User: What is the target, and where does the antibody sit on it?

Expert: The target is GrlR from Variovorax, a negative regulator of the type III secretion system. The site spans several strands and their neighboring loops. All structures and binding effects here are computational predictions, not experimental measurements.

User: Here is the target: MKNGIYESTFTTNVGNLGKGTILINRNLFVGADALHFYRGEIDRSDGELNVLMEVTRHNFAADSPLGRDPIFTLNWSGTSLGNETFKLSCEPAGSGVRIYASGTLLKAFE

And the starting antibody Fv: VH: QITLKESGPTLVKPTQTLTLTCTFSGFSPETEVVRISWIRQPPGKALEWLALIDSDDNKYNNPSLKSRLTVTKDTSKNQVVLTMTNMDPVDTATYYCARVWAYYILFYWGQGTLVTVSS VL: DIQMTQSPSSLSTSVGDRVTITCRASQGINKRLAWYQQKPGKAPKLLIYEANLLKSGVASRFSGSGSGTDFTFTISSLQPEDVATYFCQQSLELPLTFGQGTKLEIK

The predicted pose of the binder on its target:
């Protein structure tokens, strides 16, 4: 993945959950949307991406589609298409719901 | 494919200084942060954490071993070096280096090298 | 320092049986807990991190649960290749600390 600013769209099989902005630098990232901060690390092996993402809720004025805890962890798996796009999914433990993240480079740092 | 390999002497006399090198491949400082930890395991016993060096060259040693440990990193050679002074027979163990990923997780381990300390 | 207490220290059971190993932290560690498998003469291999997340490529018969101080590692149906020593590690803070291990054998 190129270092840069990405827009990620989060969906389920029944709808759009919103968009977030993610800054990727090497295997590290930070990001945010209207309700949450994200931070974490990317592991790239054999063309696959594995992502550990810590989610911290920063806005309690509205309901979060990601549930009840103010801090929790998601594990995403998926692929990148070239160096500028990614497609990831996760199933939060015990949720029975698969969440998809589709990201595209907005601006490279270089 | 991330790999790590420990190298150095397999036999050390008491009071001598041990120097071990961890050589890593399959990732690059340009594409990934480099955080490496050293761990040892005496034969038939539990694992013991020794040291960690992070991507900014901050160094952390197990307090129980205090000033005996020095860890350095040379990213141009893809190497991390552990130095342990005043070796004693109780320090006989298999020494591992491991790549640290998020929240102090030891994600990839080297194969280990057995170091025997005896006269 | 956070002490990790693991039980049992050894376990002998049959192929196909459910295996349960527990790990207790001396203070709360949230979900900052990893489980490793170590076969004789081999390096440890990460199986589970953050208490319940499987590392990519790890068989689905392995699982973990728990939060706070009490954690459980489960093999749903023991296979011959699962003979190993298993240990937990808290990943919350330095110094990193490990359970003493559980040696798993087949009857």
């Amino acid at each position: 993945m190129k270092n840069g600013i990405y827009e990620s769209t989060f969906t389920t099989n029944v709808g759009n959950l919103g968009k977030g902005t993610i800054l990727i630098n090497r295997n590290l990232f930070v990001g945010a949307d209207a309700l949450h901060f994200y931070r974490g690390e990317i592991d790239r092996s054999d063309g696959e991406l594995n992502v550990l993402m810590e989610v911290t809720r920063h806005n309690f004025a509205a309901d979060s589609p990601l549930g009840r805890d103010p801090i929790f962890t998601l594990n995403w798996s998926g692929t990148s298409l070239g160096n500028e796009t990614f497609k990831l999914s996760c199933e939060p433990a015990g949720s029975g719901v698969r969440i998809y993240a589709s990201g595209t480079l907005l601006k490279a740092f270089e | 494919q991330i790999t790590l390999k420990e190298s150095g002497p397999t036999l050390v006399k008491p009071t001598q200084t041990l120097t071990l090198t961890c050589t890593f491949s399959g990732f690059s400082p340009e594409t990934e942060v480099v955080r490496i930890s050293w761990i040892r395991q005496p034969p038939g016993k539990a694992l013991e954490w020794l040291a960690l060096i992070d991507s900014d060259d901050n160094k952390y040693n197990n307090p129980s071993l205090k000033s005996r440990l020095t860890v350095t990193k040379d990213t141009s050679k893809n190497q991390v070096v552990l130095t342990m002074t005043n070796m004693d027979p109780v320090d006989t163990a298999t020494y591992y280096c491991a790549r640290v990923w998020a929240y102090y997780i030891l994600f990839y381990w080297g194969q280990g090298t057995l170091v025997t300390v005896s006269s | 320092d956070i002490q990790m207490t693991q039980s049992p220290s050894s376990l002998s059971t049959s192929v196909g049986d459910r295996v349960t190993i527990t790990c207790r932290a001396s203070q709360g560690i949230n979900k900052r807990l990893a489980w490793y498998q170590q076969k004789p003469g081999k390096a440890p291999k990460l199986l589970i991190y953050e208490a319940n997340l499987l590392k990519s490529g790890v068989a689905s018969r392995f699982s973990g649960s728990g939060s706070g101080t009490d954690f459980t590692f489960t093999i749903s149906s023991l296979q011959p290749e699962d003979v190993a020593t298993y240990f937990c590690q808290q990943s919350l803070e330095l110094p990193l600390t490990f359970g003493q291990g559980t040696k798993l054998e087949i009857k």

How are the residues labelled?

Expert: H: and L: mark the antibody's heavy and light chains, and target residues have no prefix. Numbering is sequential along each chain, not by an antibody scheme.

User: What does H:Ala102Lys do in CDR-H3?

Expert: Predicted binding is reduced. The alanine's backbone hydrogen-bonds to Glu41, while the lysine variant has no reliable pose. A positive charge might seem to suit that glutamate, but the long side chain may not fit.

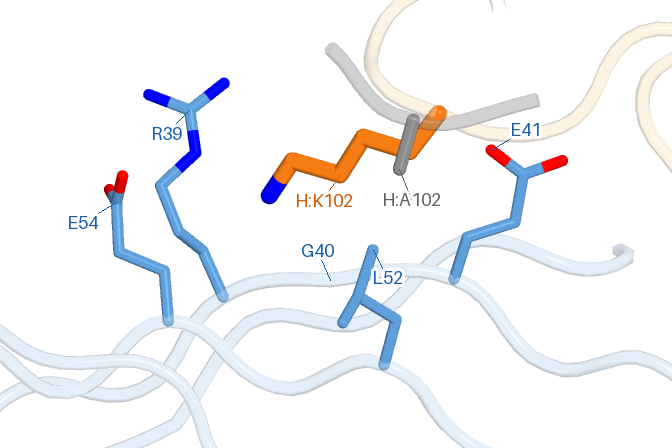
H:Ala102Lys, old side chain gray and new orange, with target Arg39, Gly40, Glu41, Leu52 and Glu54 in blue. The close-ups each come from a single predicted structure, whose polar contacts are dashed; the text goes by what most predictions agree on, which may be fewer bonds.

User: And H:Tyr103Lys + H:Phe107Val, in the same loop?

Expert: The pair is computed to be unfavorable. The tyrosine lies against Leu52 and Glu54 and hydrogen-bonds to the latter, and the phenylalanine rests on Asp43. Losing the rings may cost packing, but the new arrangement is uncertain, and this variant cannot apportion blame.

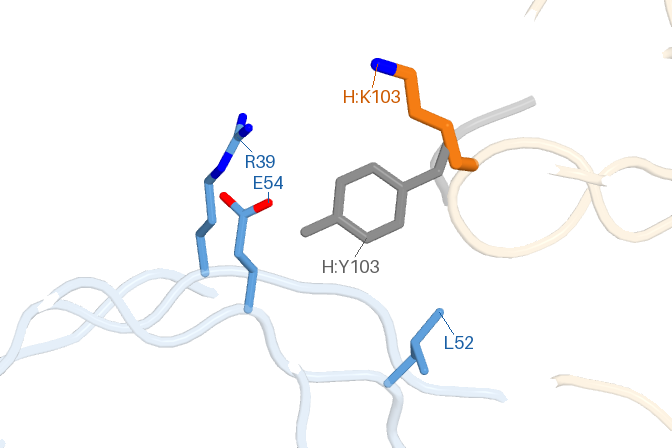
H:Tyr103Lys beside target Arg39, Leu52 and Glu54.

User: What about H:Tyr108Lys?

Expert: It reduces predicted binding. This CDR-H3 tyrosine hydrogen-bonds to Asp43. Lysine could in principle pair with that acid, but no dependable structure supports this.

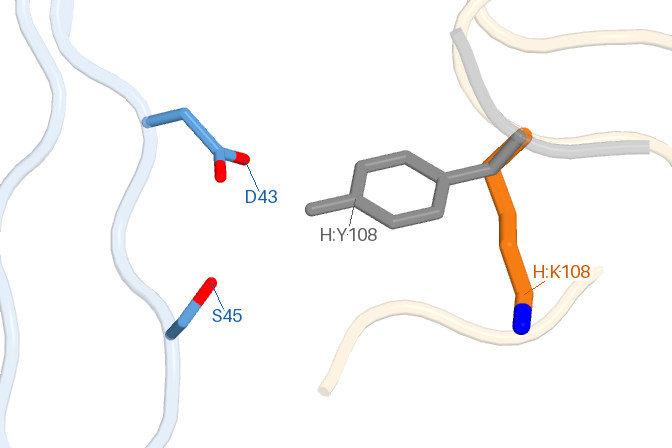
H:Tyr108Lys near target Asp43 and Ser45.

User: How does L:Arg32Tyr fare in CDR-L1?

Expert: The change is computed to be unfavorable. Arginine forms a salt bridge with Glu54, which neutral tyrosine cannot do. That is a plausible cause, though the variant's placement is unresolved.

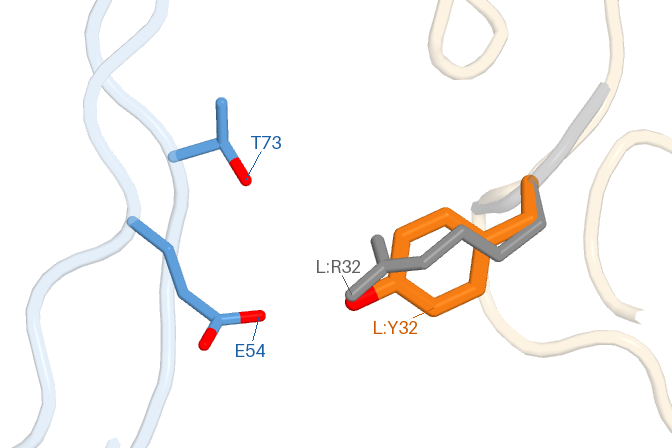
L:Arg32Tyr overlaid on the earlier pose, with target Glu54 and Thr73.

User: What happens with H:Tyr103Ser?

Expert: Predicted binding is reduced, and the new contacts are uncertain. Serine keeps a hydroxyl but is probably too short to reach Glu54 or cover Leu52 as the ring does.

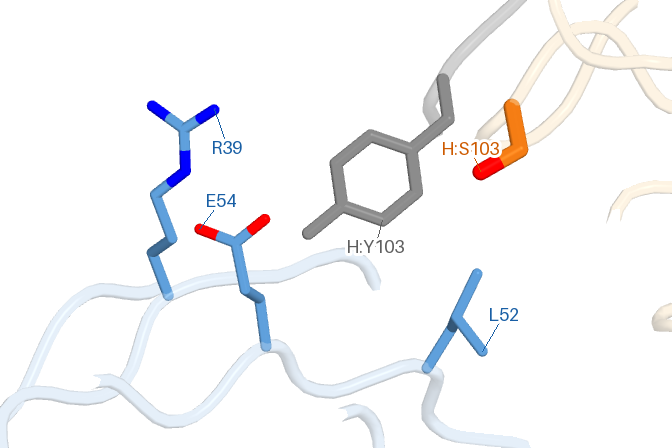
H:Tyr103Ser with target Arg39, Leu52 and Glu54.

User: And H:Val33Thr in CDR-H1?

Expert: This is computed to be unfavorable. Valine touches Leu28, and its backbone hydrogen-bonds to Asn27. Threonine is similar in shape but more polar, so it may suit the leucine less. There is no trustworthy pose to check this against.

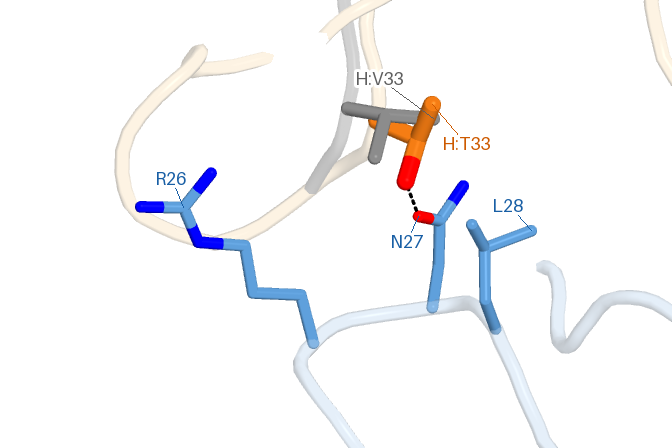
H:Val33Thr beside target Arg26, Asn27 and Leu28.

User: What about H:Arg35Tyr + H:Trp101His?

Expert: Together they reduce predicted binding. The CDR-H1 arginine salt-bridges Glu41. The CDR-H3 tryptophan hydrogen-bonds to that same residue and spreads over Glu41, Ile42, Asp43 and Leu52. The variant cannot be placed reliably, and lost charge, lost surface or both could be responsible.

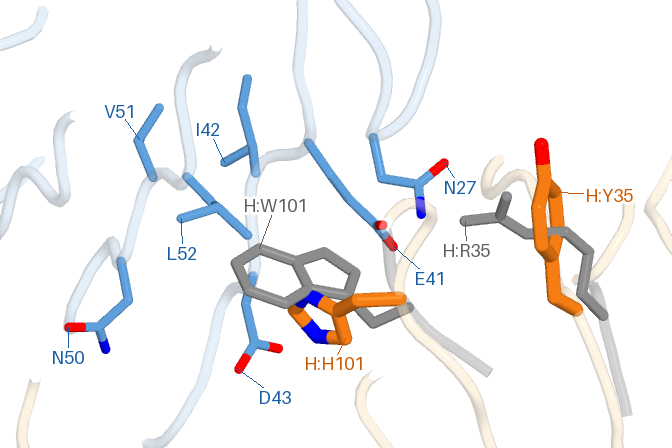
H:Arg35Tyr + H:Trp101His amid target residues including Glu41, Ile42, Asp43 and Leu52.

User: How about L:Arg32Gly?

Expert: Predicted binding is reduced. Glycine, like tyrosine, gives up the charge that pairs with Glu54, and it may also loosen the loop. The resulting geometry is unclear.

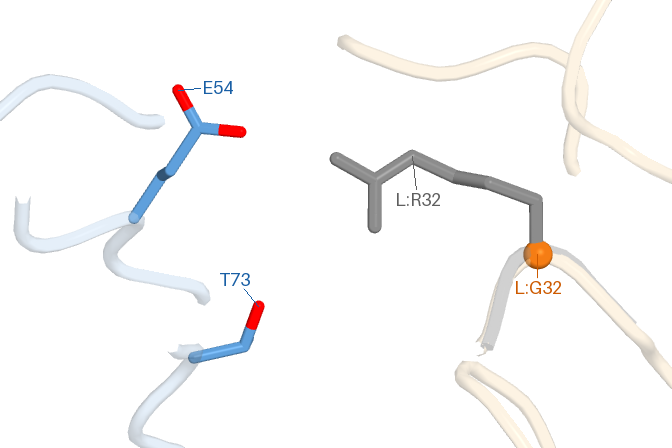
L:Arg32Gly superimposed on the earlier pose, with target Glu54 and Thr73.

User: And H:Trp101Val + L:Tyr49Thr?

Expert: The combination is computed to be unfavorable, so the start remains the best design so far. The framework tyrosine contacts Leu52 and hydrogen-bonds to Asn75. Shrinking both aromatics probably leaves Leu52 less covered, although no clear pose emerges.

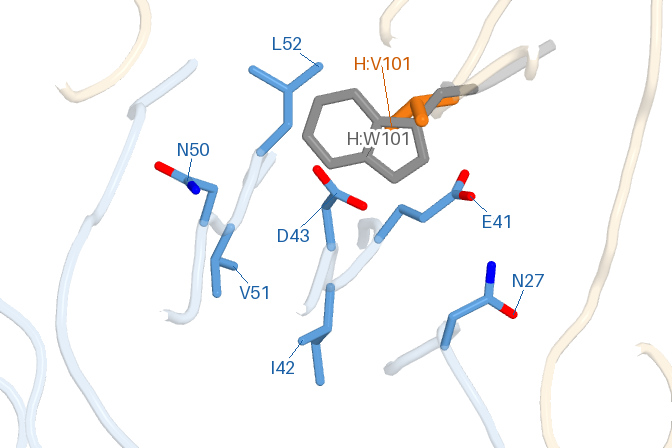
H:Trp101Val with target residues including Glu41, Ile42, Asp43 and Leu52.

User: What does L:Leu53Val do in CDR-L2?

Expert: Predicted binding is greatly improved, making this the best design so far. Both side chains touch Asn75, so that contact does not explain the gain. Elsewhere, H:Trp101 adds packing with Asn50 and Val51, L:Arg32 trades its Glu54 salt bridge for a hydrogen bond to Thr73, and L:Tyr49 loses its bond to Asn75. The shorter valine may let the whole interface settle differently.

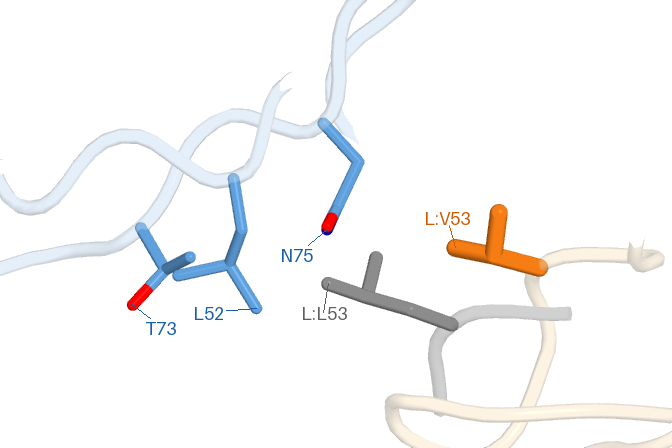
L:Leu53Val near target Leu52, Thr73 and Asn75.

User: Keeping that valine, what about H:Trp101Phe + H:Ala102Gln?

Expert: Predicted binding is sharply reduced. Beforehand, the tryptophan packs broadly and hydrogen-bonds to the Ile42 backbone, while the alanine nestles against Glu41 and Leu52 and bonds to Glu41 through its backbone. Afterward, no convincing pose remains. Glutamine may crowd the spot, but this pair cannot separate the two effects.

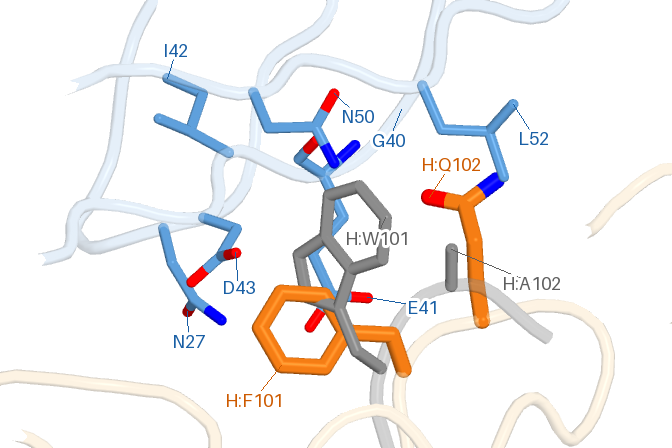
H:Trp101Phe + H:Ala102Gln among target residues including Glu41, Ile42, Asp43 and Leu52.

User: And H:Phe107Lys?

Expert: It is computed to be strongly favorable and joins L:Leu53Val in the best design so far. Phenylalanine only rests against Asp43, whereas lysine keeps that contact and adds a salt bridge, probably a better match for an acid. H:Ile2 and H:Tyr108 also gain contact with Ser45, and H:Tyr103 with Thr73, although H:Ala102 loses its backbone bond to Glu41.

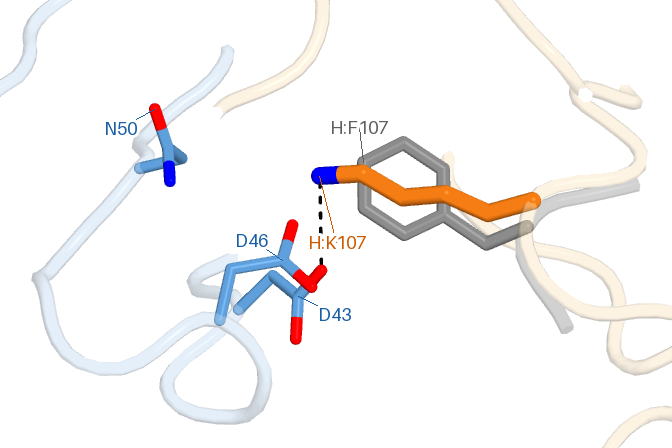
H:Phe107Lys with target Asp43, Asp46 and Asn50.

User: On that design, what does H:Trp101Phe do alone?

Expert: Predicted binding is essentially unchanged, and tryptophan stays. Phenylalanine still covers Glu41, Asp43 and Leu52 but gives up Ile42, Asn50 and Val51. H:Ala102 regains its backbone bond, while H:Glu32 loses contact with Asn27. A smaller hydrophobic ring seems sufficient, which casts suspicion on the glutamine in the earlier pair, though the background differs.

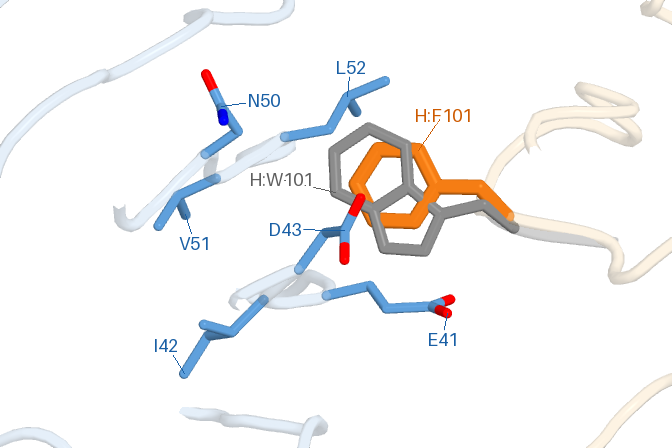
H:Trp101Phe against target Glu41, Ile42, Asp43, Asn50, Val51 and Leu52.

User: How does H:Thr31Ala + H:Ala102Asn fare?

Expert: It is computed to be highly unfavorable. The CDR-H1 threonine only grazes Arg26, Asn27 and Arg44, and its replacement makes a backbone hydrogen bond with Asn27. Asparagine hydrogen-bonds to Glu41 and still touches Leu52, and L:Arg32 regains its Glu54 salt bridge. However, H:Trp101 leaves Ile42 and bonds to the Glu41 backbone instead, and H:Tyr103 comes off Leu52. Disturbed packing may outweigh the new polar contacts, though neither change is isolated.

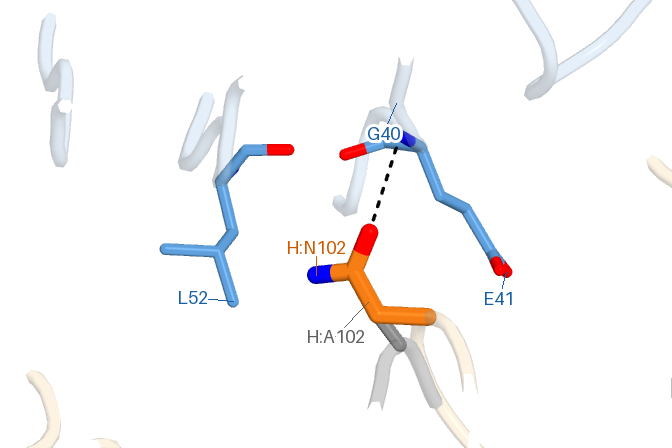
H:Ala102Asn beside target Gly40, Glu41 and Leu52.

User: What about H:Ser55Asp + L:Lys55Arg?

Expert: Predicted binding is improved, and both changes are kept. In CDR-H2, serine has no lasting target contact, while aspartate salt-bridges Arg26. In CDR-L2, lysine hardly reaches Asp46, while arginine lies against it and forms a salt bridge. H:Lys107 also pairs with Asp46. These charge pairs seem to outweigh the contacts lost from H:Tyr108 to Asp46 and from H:Tyr103 and L:Glu50 to Thr73, but each change's share is unknown.

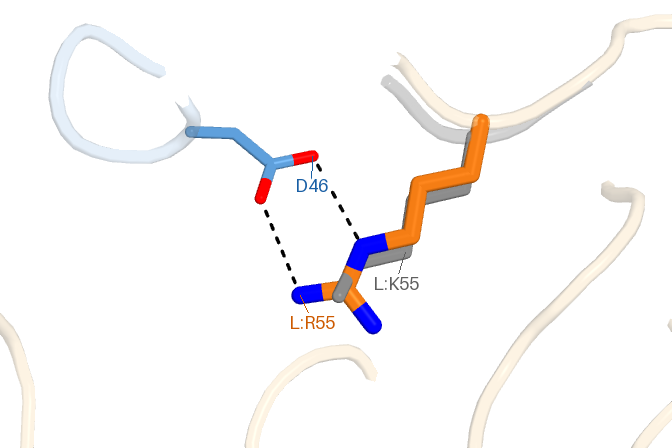
L:Lys55Arg next to target Asp46.

User: Which design is best overall?

Expert: The one carrying L:Leu53Val + H:Phe107Lys + H:Ser55Asp + L:Lys55Arg, whose predicted binding is greatly improved over the start. Its sequence is: VH: QITLKESGPTLVKPTQTLTLTCTFSGFSPETEVVRISWIRQPPGKALEWLALIDDDDNKYNNPSLKSRLTVTKDTSKNQVVLTMTNMDPVDTATYYCARVWAYYILKYWGQGTLVTVSS VL: DIQMTQSPSSLSTSVGDRVTITCRASQGINKRLAWYQQKPGKAPKLLIYEANVLRSGVASRFSGSGSGTDFTFTISSLQPEDVATYFCQQSLELPLTFGQGTKLEIK

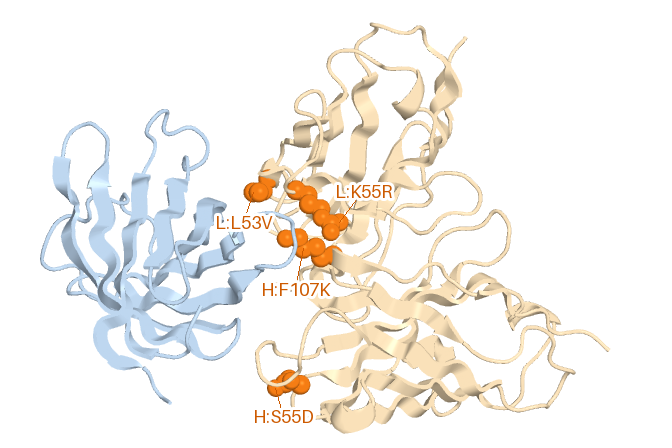
The final complex, target pale blue and antibody pale orange, with side chains that differ from the start as orange spheres.

User: So what does this target want from a binder?

Expert: The predictions favor an aromatic center surrounded by complementary charges. In CDR-H3, that means tryptophan or phenylalanine at H:101, a small alanine at H:102 and tyrosine at H:103, all gathered around Leu52. H:Arg35 pairs with Glu41, H:Lys107 with Asp43 and Asp46, L:Arg55 with Asp46, and H:Asp55 with Arg26, the last two supported only as a pair. Compact valines suit H:33 beside Leu28 and L:53 beside Asn75, while H:Tyr108 and L:Arg32 supply hydrogen bonds.

The predictions disfavor larger residues at H:102, stripping the central rings, adding polarity at H:33, and replacing L:Arg32 with tyrosine or glycine. A nearby acid is not reason enough to add positive charge: lysine is computed to be favorable at H:107 but unfavorable at H:102 and H:108.